# Recognition of a STAS/SEC14 domain protein by a minibinder

The target is a STAS/SEC14 domain-containing protein from Pontibacter korlensis: MLPSETTLSYHLDLARRTIFSGWRSQTESEAYRGGMLQVADLISKNHIEYWLYNASKFTAPDLSDQAWTLEVLGPLLAETELKKIAVLVPEDVFLQAVAEGVRSKAENIFYGKIIMENFLDQQSAEDWLLSGS

The starting design is a minibinder of 92 residues: DDDDDVFEIEFSNGRVIPLTKEEAKKFIKKFIKYFGDNPPGPPDFSGFDFSDPADLEKLLSIDFRDYFYYYDYYYDRLKEAIKYLLRILLKQ

The predicted pose of the binder on its target:
């Protein structure tokens, strides 16, 4: 067991003001919230405008984590320079519905400041995210 | 007439996923499991039979919004999937 193993993976492309993030494995509530706060901090400190969030291997967060995401994380992101979030979602239709619910609720938090869209494949997500840069 | 009884999930990028009867059953099963795994989740549905209209009517009578404020979208989709299955069963 390596002490450097975390569930969050990320990569910064500062020239394009973009962060790519995802999960190496299924993530418990504490690690989910910690990882998302870490991403928000990276976005703020590095003036990130574009976020590709790979949730394709992630099961839905539990109900309290979804509430936390919308009530805590969302407003934090709204105070950054973030403009667009592309979410790579699982092929599972139920998980796609969960992701669409989160996207729809996030509109009430972002008020058009941050545009969030869901995608099934990486290339479509990157094309959308970076073509409007 | 059967084409009028399609349950669909629409993605924000305009993609629409029509579900078959079996896929709608899987959607409802995953919804019930997800609620059951997340306190204060809905009542126990062990023994639930998707081929029994009485069980579907019982499920439809539950207002899940009282349990999970952030699930209004899923609740609407869940209700439409249940109504879809009911229409199919009652036509048989």
């Amino acid at each position: 067991m390596l002490p450097s193993e975390t569930t969050l993976s990320y990569h910064l492309d500062l020239a394009r003001r973009t962060i790519f993030s995802g999960w190496r494995s299924q993530t418990e509530s504490e690690a989910y919230r910690g990882g998302m706060l870490q991403v928000a901090d990276l976005i703020s400190k590095n003036h990130i405008e574009y976020w590709l969030y790979n949730a394709s291997k992630f099961t839905a967060p539990d109900l309290s984590d979804q509430a936390w995401t919308l009530e805590v994380l969302g407003p934090l992101l709204a105070e950054t320079e973030l403009k667009k979030i592309a979410v790579l979602v699982p092929e599972d239709v139920f998980l796609q519905a969960v992701a669409e619910g989160v996207r729809s609720k996030a509109e009430n938090i972002f008020y058009g400041k941050i545009i969030m869209e869901n995608f099934l494949d990486q290339q479509s997500a990157e094309d959308w995210l970076l073509s409007g840069s | 007439d059967d084409d009028d009884d399609v349950f669909e999930i629409e993605f924000s990028n305009g993609r629409v996923i029509p579900l078959t009867k079996e896929e709608a059953k899987k959607f409802i099963k995953k919804f019930i499991k997800y609620f059951g795994d997340n306190p204060p989740g809905p009542p126990d549905f062990s023994g639930f039979d998707f081929s029994d209209p009485a069980d579907l009517e019982k499920l439809l009578s539950i207002d899940f919004r009282d349990y999970f404020y952030y699930y209004d979208y899923y609740y609407d989709r869940l209700k439409e999937a249940i109504k879809y299955l009911l229409r199919i069963l009652l036509k048989q």

The site comprises two stretches of the target, each leading from a loop into a helix. In the first, T59, A60, P61 and D62 precede the helical L63, S64, Q66 and A67. In the second, D92 precedes a helix that presents V93, F94, Q96, A97, V98, E100, G101, R103, S104 and K105. The surface thus mixes nonpolar, polar and charged groups.

All structures and binding effects here are computed by a structure prediction model, not measured. Each candidate is made by mutating the parent, the best binder so far, and is compared with it.

## 1. Y34E

Y34E, in the binder's first helix, is predicted to weaken binding. The mutation exchanges an aromatic ring for a shorter, negatively charged side chain. Neither parent nor candidate can be placed reliably on the target, so no contact explains the loss. The starting design remains the parent.

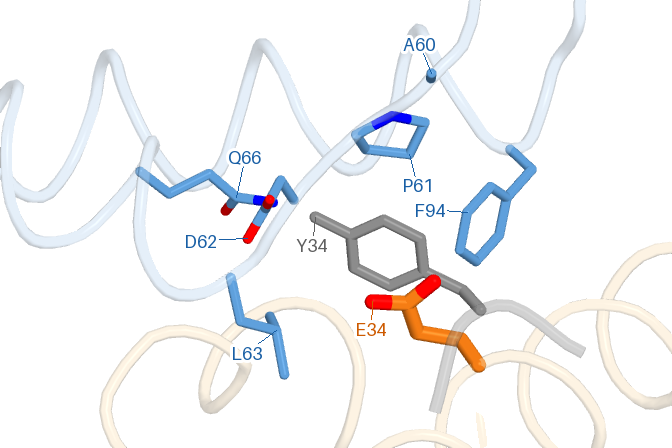
Y34E is shown with target residues A60 to L63, Q66 and F94, with the old side chain gray, the new one orange and the target's residues blue. These views use one predicted model apiece and draw its polar contacts as dashes; the description keeps to bonds found in a majority of the models.

## 2. Y75A

Y75A, in the third helix, leaves predicted affinity about the same. Reducing tyrosine to a methyl group removes considerable surface, but with both binding modes uncertain, the result says little about what the ring could do in a defined interface. The parent keeps Y75.

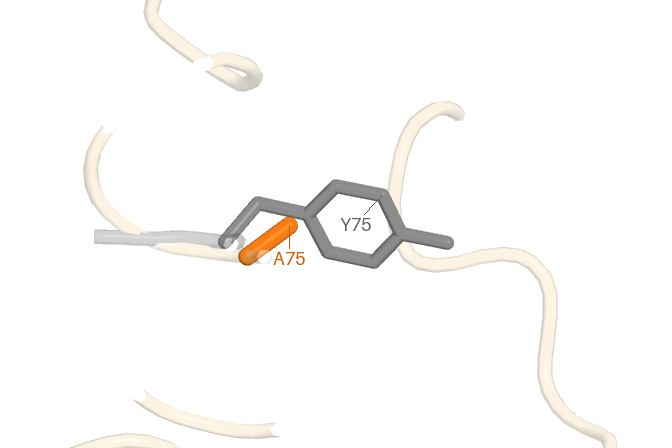
Y75A is shown with no target residue near enough to draw.

## 3. S12A, N13S, Y34F and P40G

The combination of S12A, N13S, Y34F and P40G is favored by the calculation. A well-defined complex now appears, in which binder F34, on the first helix, rests against target D62, L63 and F94. In the binder's loops, A12 and S13 only graze target E100 and R103, while G40 makes no lasting contact.

Removing the tyrosine hydroxyl plausibly suits the ring to its leucine and phenylalanine neighbors. The loop mutations could also matter, since glycine permits backbone shapes that proline forbids, and the credit cannot be divided. All four are carried forward.

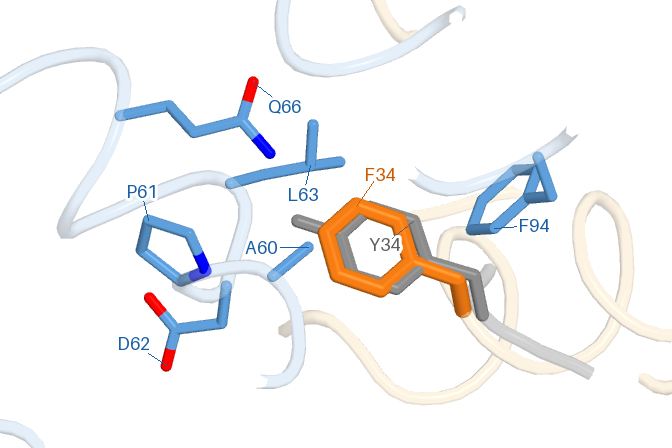
Y34F is shown beside target A60 to L63, Q66 and F94.

## 4. G41I

With the loop mutation G41I, predicted affinity decreases. Binder G41 has no persistent partner on the target, yet its replacement leaves the binding mode uncertain. The loop may need glycine's backbone freedom, which a branched isoleucine restricts. Glycine stays.

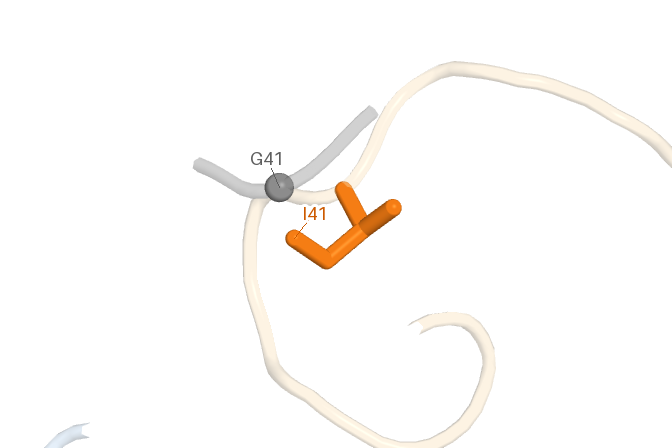
G41I is shown with no target residue within drawing range.

## 5. I17K

The calculation disfavors I17K, in the second strand. The parent's isoleucine lies against target V93, a pairing of aliphatic side chains, whereas the candidate has no dependable placement. Lysine probably suits this nonpolar spot less well because it is flexible and ends in a charge that needs water. The mutation is dropped.

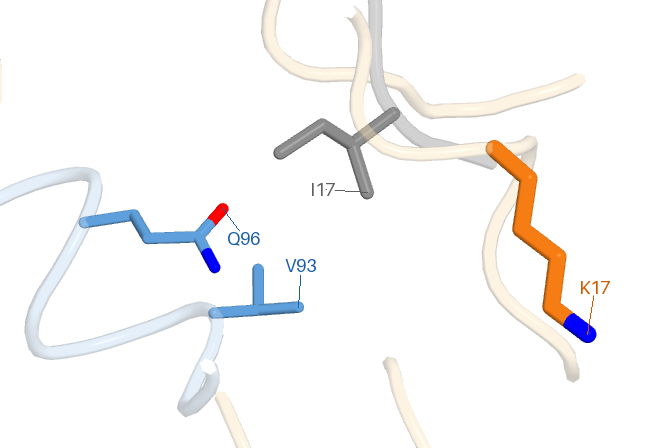
I17K appears with target V93 and Q96.

## 6. A12V

A12V, in the loop after the first strand, is predicted to weaken binding. Alanine just brushes target E100 and R103, and with valine the complex is no longer well defined. Branching may crowd the loop while offering those charged residues no polar partner. Binder A12 is retained.

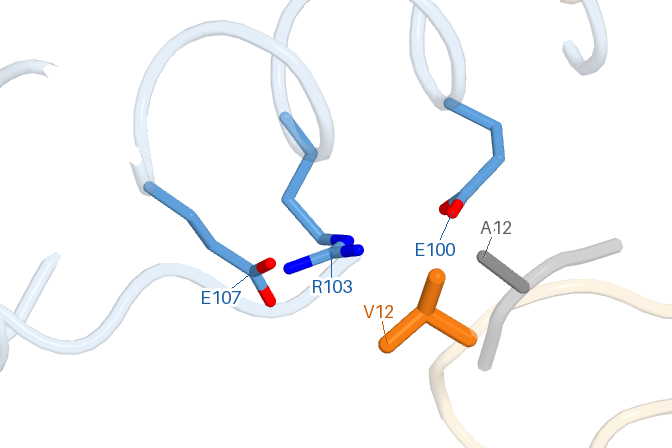
A12V is drawn with target E100, R103 and E107.

## 7. F34R

F34R, in the first helix, is strongly disfavored by the calculation. It removes the ring that meets target D62, L63 and F94, and no reliable binding mode remains. Although arginine could in principle pair with target D62, both charges tried at binder position 34 fare worse than their aromatic parents. This suggests that covering the nonpolar patch matters more. The parent is unchanged.

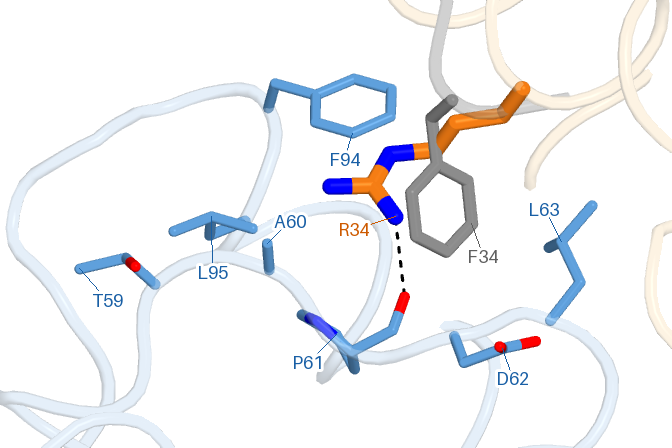
F34R is shown among target T59 to L63, F94 and L95.

## 8. F11L, F27Y, K30R and F35I

Predicted affinity decreases when F11L, F27Y, K30R and F35I are made together. In the parent, F11 on the first strand covers target Q96, A97 and E100. From the binder's first helix, F27 meets target V93, F94 and A97, K30 touches target F94 and forms a salt bridge with target D92, and F35 reaches target L63.

The candidate cannot be positioned with confidence. Each substitution is chemically conservative, so the fit may be sensitive to shape, but none can be blamed individually. None is kept.

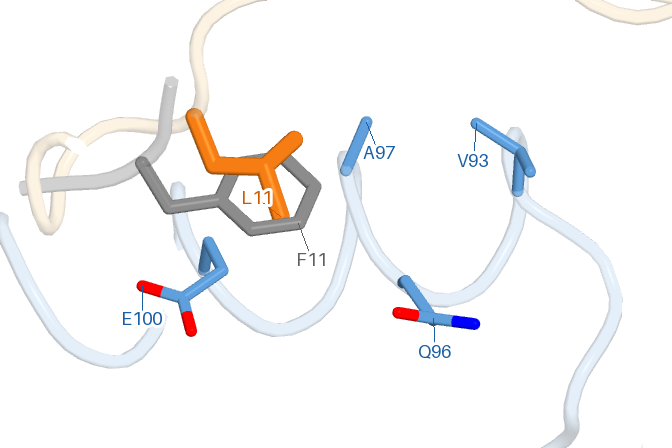
F11L appears beside target V93, Q96, A97 and E100.

## 9. F11M, F35H, Y70I and Y71F

Together, F11M, F35H, Y70I and Y71F are predicted to weaken binding. Besides altering the phenylalanines at binder positions 11 and 35, they change two loop tyrosines. The parent's Y70 hydrogen-bonds to target E71 and, through its backbone, to target K105. Its Y71 lies against target L63 and Q66 and hydrogen-bonds to the target backbone at L63 and A67.

Lost aromatic surface or lost hydroxyls could contribute, but the candidate's placement is too uncertain to decide. The parent stands.

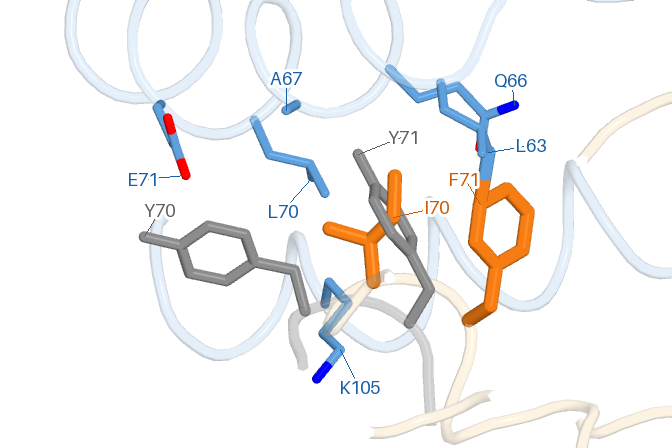
Y70I and Y71F are shown with target L63, Q66, A67, L70, E71 and K105.

## 10. R15Y, Y71I and D72H

With R15Y, Y71I and D72H, predicted affinity decreases sharply. The parent's R15, in the second strand, only skims the target around V89, Q96 and N118 to L120. The loop mutations remove more definite interactions: isoleucine lacks the ring and hydroxyl of binder Y71, and histidine lacks the negative charge that pairs binder D72 with target K105. These are plausible causes, though the mutant complex is ill defined and the effects are not separated. All three are discarded.

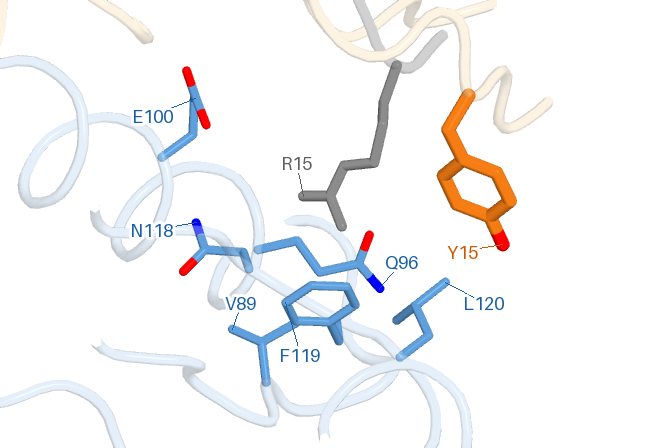
R15Y is drawn with target V89, Q96, E100 and N118 to L120.

## 11. F27W, K30F and D72I

The calculation strongly disfavors the set F27W, K30F and D72I. The parent's salt bridges to target D92 and K105 cannot form with the nonpolar replacements, and tryptophan needs more room than phenylalanine beside target V93, F94 and A97. Crowding, loss of polar partners or both may explain why no clear binding mode emerges. The parent is retained.

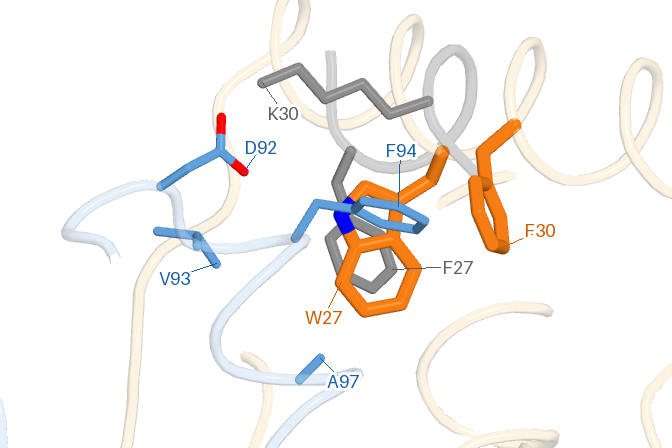
F27W and K30F appear with target D92, V93, F94 and A97.

## 12. F35V, Y71F and K79I

F35V, Y71F and K79I together are predicted to strengthen binding. Binder V35 no longer holds contact with target L63. Binder F71 still touches that leucine but lacks the hydroxyl that bonded to the target backbone, and position 79, in the third helix, has no regular target partner before or after. Elsewhere, binder Y75 settles against target L63, while binder Y70 and Y73 lose contact with target E71 and E100, respectively.

Repacking around target L63 may outweigh these losses, although the contacts do not clearly account for the gain or single out a mutation. The hydrogen bonds of binder Y71 are evidently dispensable in this setting. The candidate becomes the parent.

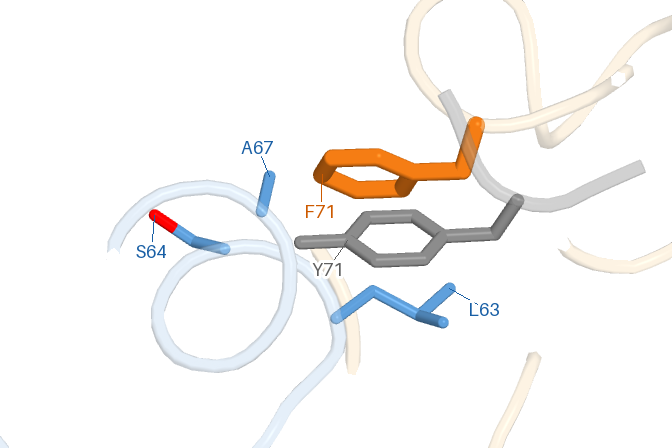
Y71F is shown near target L63, S64 and A67, with the old binder superimposed on the new pose.

## 13. F11Y, Y73K, Y75L and L78W

Combining F11Y, Y73K, Y75L and L78W brings a large decrease in predicted affinity. The first mutation adds a hydroxyl to the ring facing target Q96, A97 and E100. The others alter the binder's third helix, where Y73 makes a backbone hydrogen bond to target K105, Y75 touches target L63 and hydrogen-bonds to target Q66, and L78 meets target F94.

Leucine cannot reproduce a tyrosine's side-chain hydrogen bond, and tryptophan may overfill the space by target F94. Without a trustworthy structure for the candidate, these remain conjectures. The set is rejected.

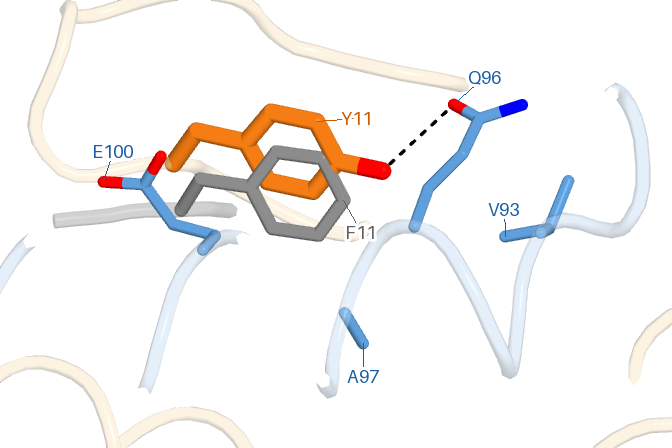
F11Y is drawn beside target V93, Q96, A97 and E100.

## 14. K30S

K30S, in the first helix, is predicted to strengthen binding greatly. The lysine's salt bridge with target D92 gives way to a hydrogen bond from serine, and contact with target F94 is preserved. Packing shifts around it: binder I9 and F11 now reach target V93, and binder F34 reaches target A60. In exchange, binder R15 loses a hydrogen bond to target Q96, and binder I17 and F27 ease away from target V93 and A97, respectively.

Here the gain belongs to a single mutation. A likely reading is that a short polar side chain satisfies the aspartate while letting neighboring nonpolar surfaces fit better. The bulkier arginine and phenylalanine at this position both occur in disfavored candidates, which agrees with that reading, though neither is tested alone. K30S is carried forward.

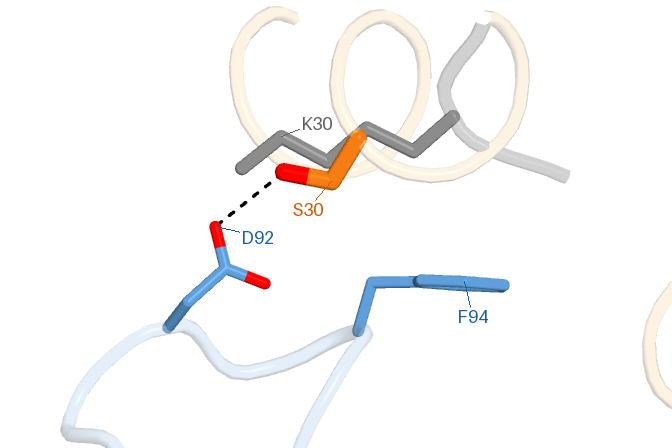
K30S appears with target D92 and F94.

## 15. A54D, R77D and A81I

The combination of A54D, in the second helix, with R77D and A81I, in the third, is disfavored by the calculation. None of the original residues engages the target consistently, and among the replacements only D77 makes a glancing contact, with target S104. However, binder I9 and F11 leave target V93, binder S30 loses its bond to target D92, and the earlier contacts of binder R15, I17 and F27 return. This partial reversal of the K30S rearrangement suggests an indirect effect on how the binder sits. The parent stays.

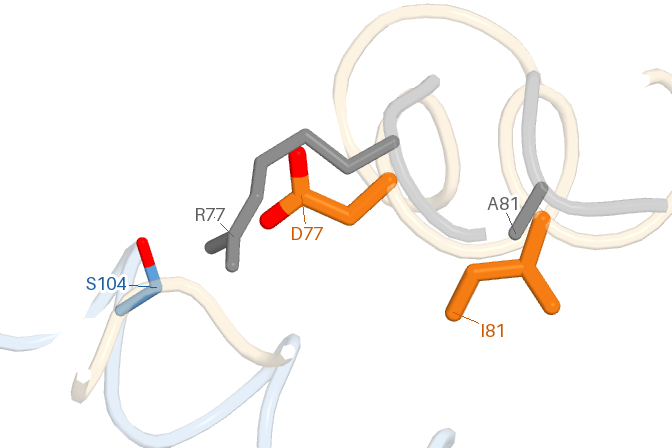
R77D and A81I are shown with target S104, with the old binder overlaid on the new pose.

## 16. F7I

Predicted affinity decreases with F7I, in the first strand. Neither side chain maintains contact with the target, but farther along the strand I9 loses target V93 and F11 loses target Q96. Binder Y74 also trades its hydrogen bond to the backbone of target A97 for one to target S104. The phenylalanine may support the interface from within the binder, and it is retained.

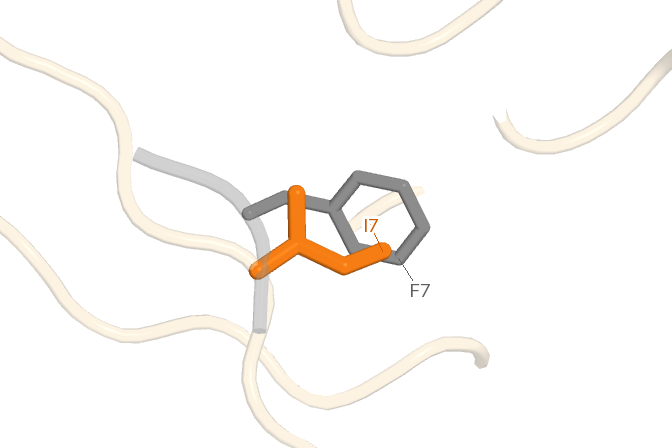
F7I is shown without target residues, none being close enough to draw.

## 17. F68Q

The loop mutation F68Q is predicted to weaken binding substantially. Phenylalanine sits against target L63, whereas glutamine hardly reaches it. Binder F11, S30 and P39 also lose interactions with target V93, D92 and D62, respectively. New contacts, including binder F71 with target L63 and binder Y73 with target G101, do not compensate. A polar amide appears to be a poor substitute for a ring in covering the leucine, and the parent keeps F68.

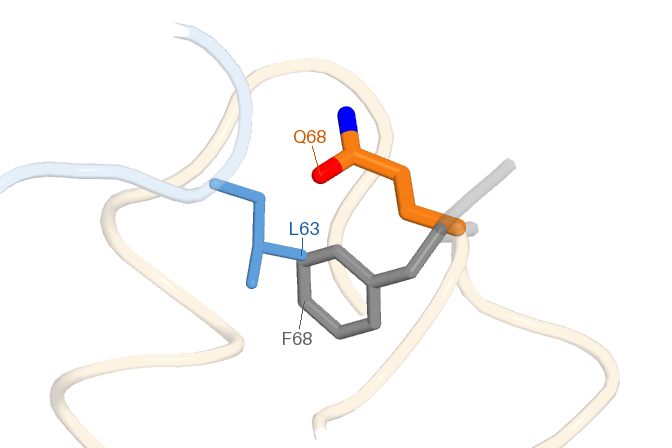
F68Q is drawn next to target L63.

## 18. I17K, F71L and R77D

The calculation disfavors I17K, F71L and R77D in combination. In this parent, I17 only brushes target V93, and F71 no longer has a persistent contact. Their replacements lie against target V93 and L63, respectively, while binder position 77 stays unengaged. Binder F27 regains target A97, but the hydrogen bond from binder S30 to target D92 disappears, as does the packing of binder F34 and N38 against target A60 and D62.

Closer contact at the mutated positions thus need not improve the whole interface. I17K is also disfavored alone in an earlier parent, but its share here is unknown. These mutations are not adopted.

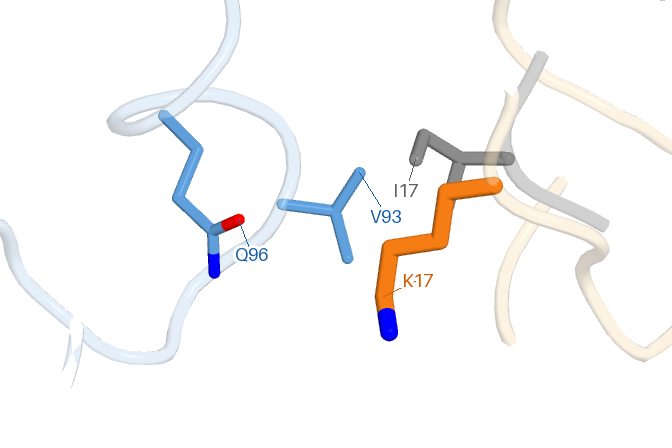
I17K is shown alongside target V93 and Q96.

## The resulting design

Candidate 14 is the best overall, with a confidently modelled interface and a predicted affinity far above that of the start. It carries S12A, N13S, K30S, Y34F, F35V, P40G, Y71F and K79I.

Its sequence is: DDDDDVFEIEFASGRVIPLTKEEAKKFIKSFIKFVGDNPGGPPDFSGFDFSDPADLEKLLSIDFRDYFYYFDYYYDRLIEAIKYLLRILLKQ

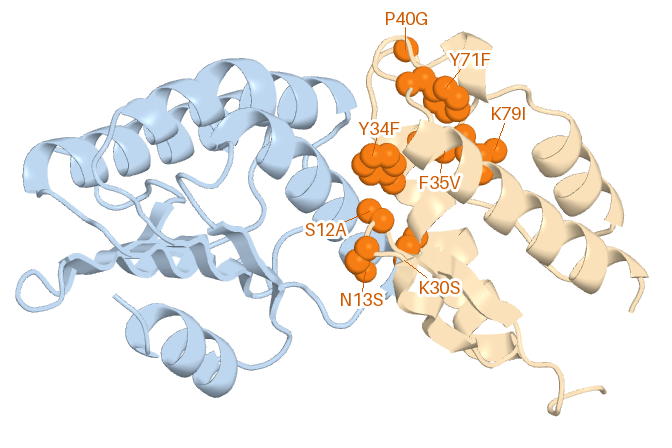
The whole final complex is shown with the target pale blue, the binder pale orange and the side chains that differ from the start as orange spheres.

## What the target wants from a binder

The predictions favor nonpolar, largely aromatic cover for target L63, V93 and F94. The clearest cases are binder F34, which spans target A60, L63 and F94, and binder F68, against target L63. Binder I9, F11, L19, F27 and F31 extend this cover over target V93 and F94, although none is tested individually.

Around that patch, the favored design supplies matched polar groups. A small serine at binder position 30, hydrogen-bonded to target D92, is much preferred to a salt-bridging lysine. Binder D72 offers a negative charge to target K105, binder Y75 hydrogen-bonds to target Q66, and binder N38 and Y74 bond to the target backbone at L63 and A97. The separate value of these latter interactions is less certain.

On the binder, the calculation argues against a charge at position 34, lysine at 17, glutamine at 68, and branched replacements for the small loop residues A12 and G41. It also favors keeping F7, which, like G41, seems to serve the interface without steadily touching the target.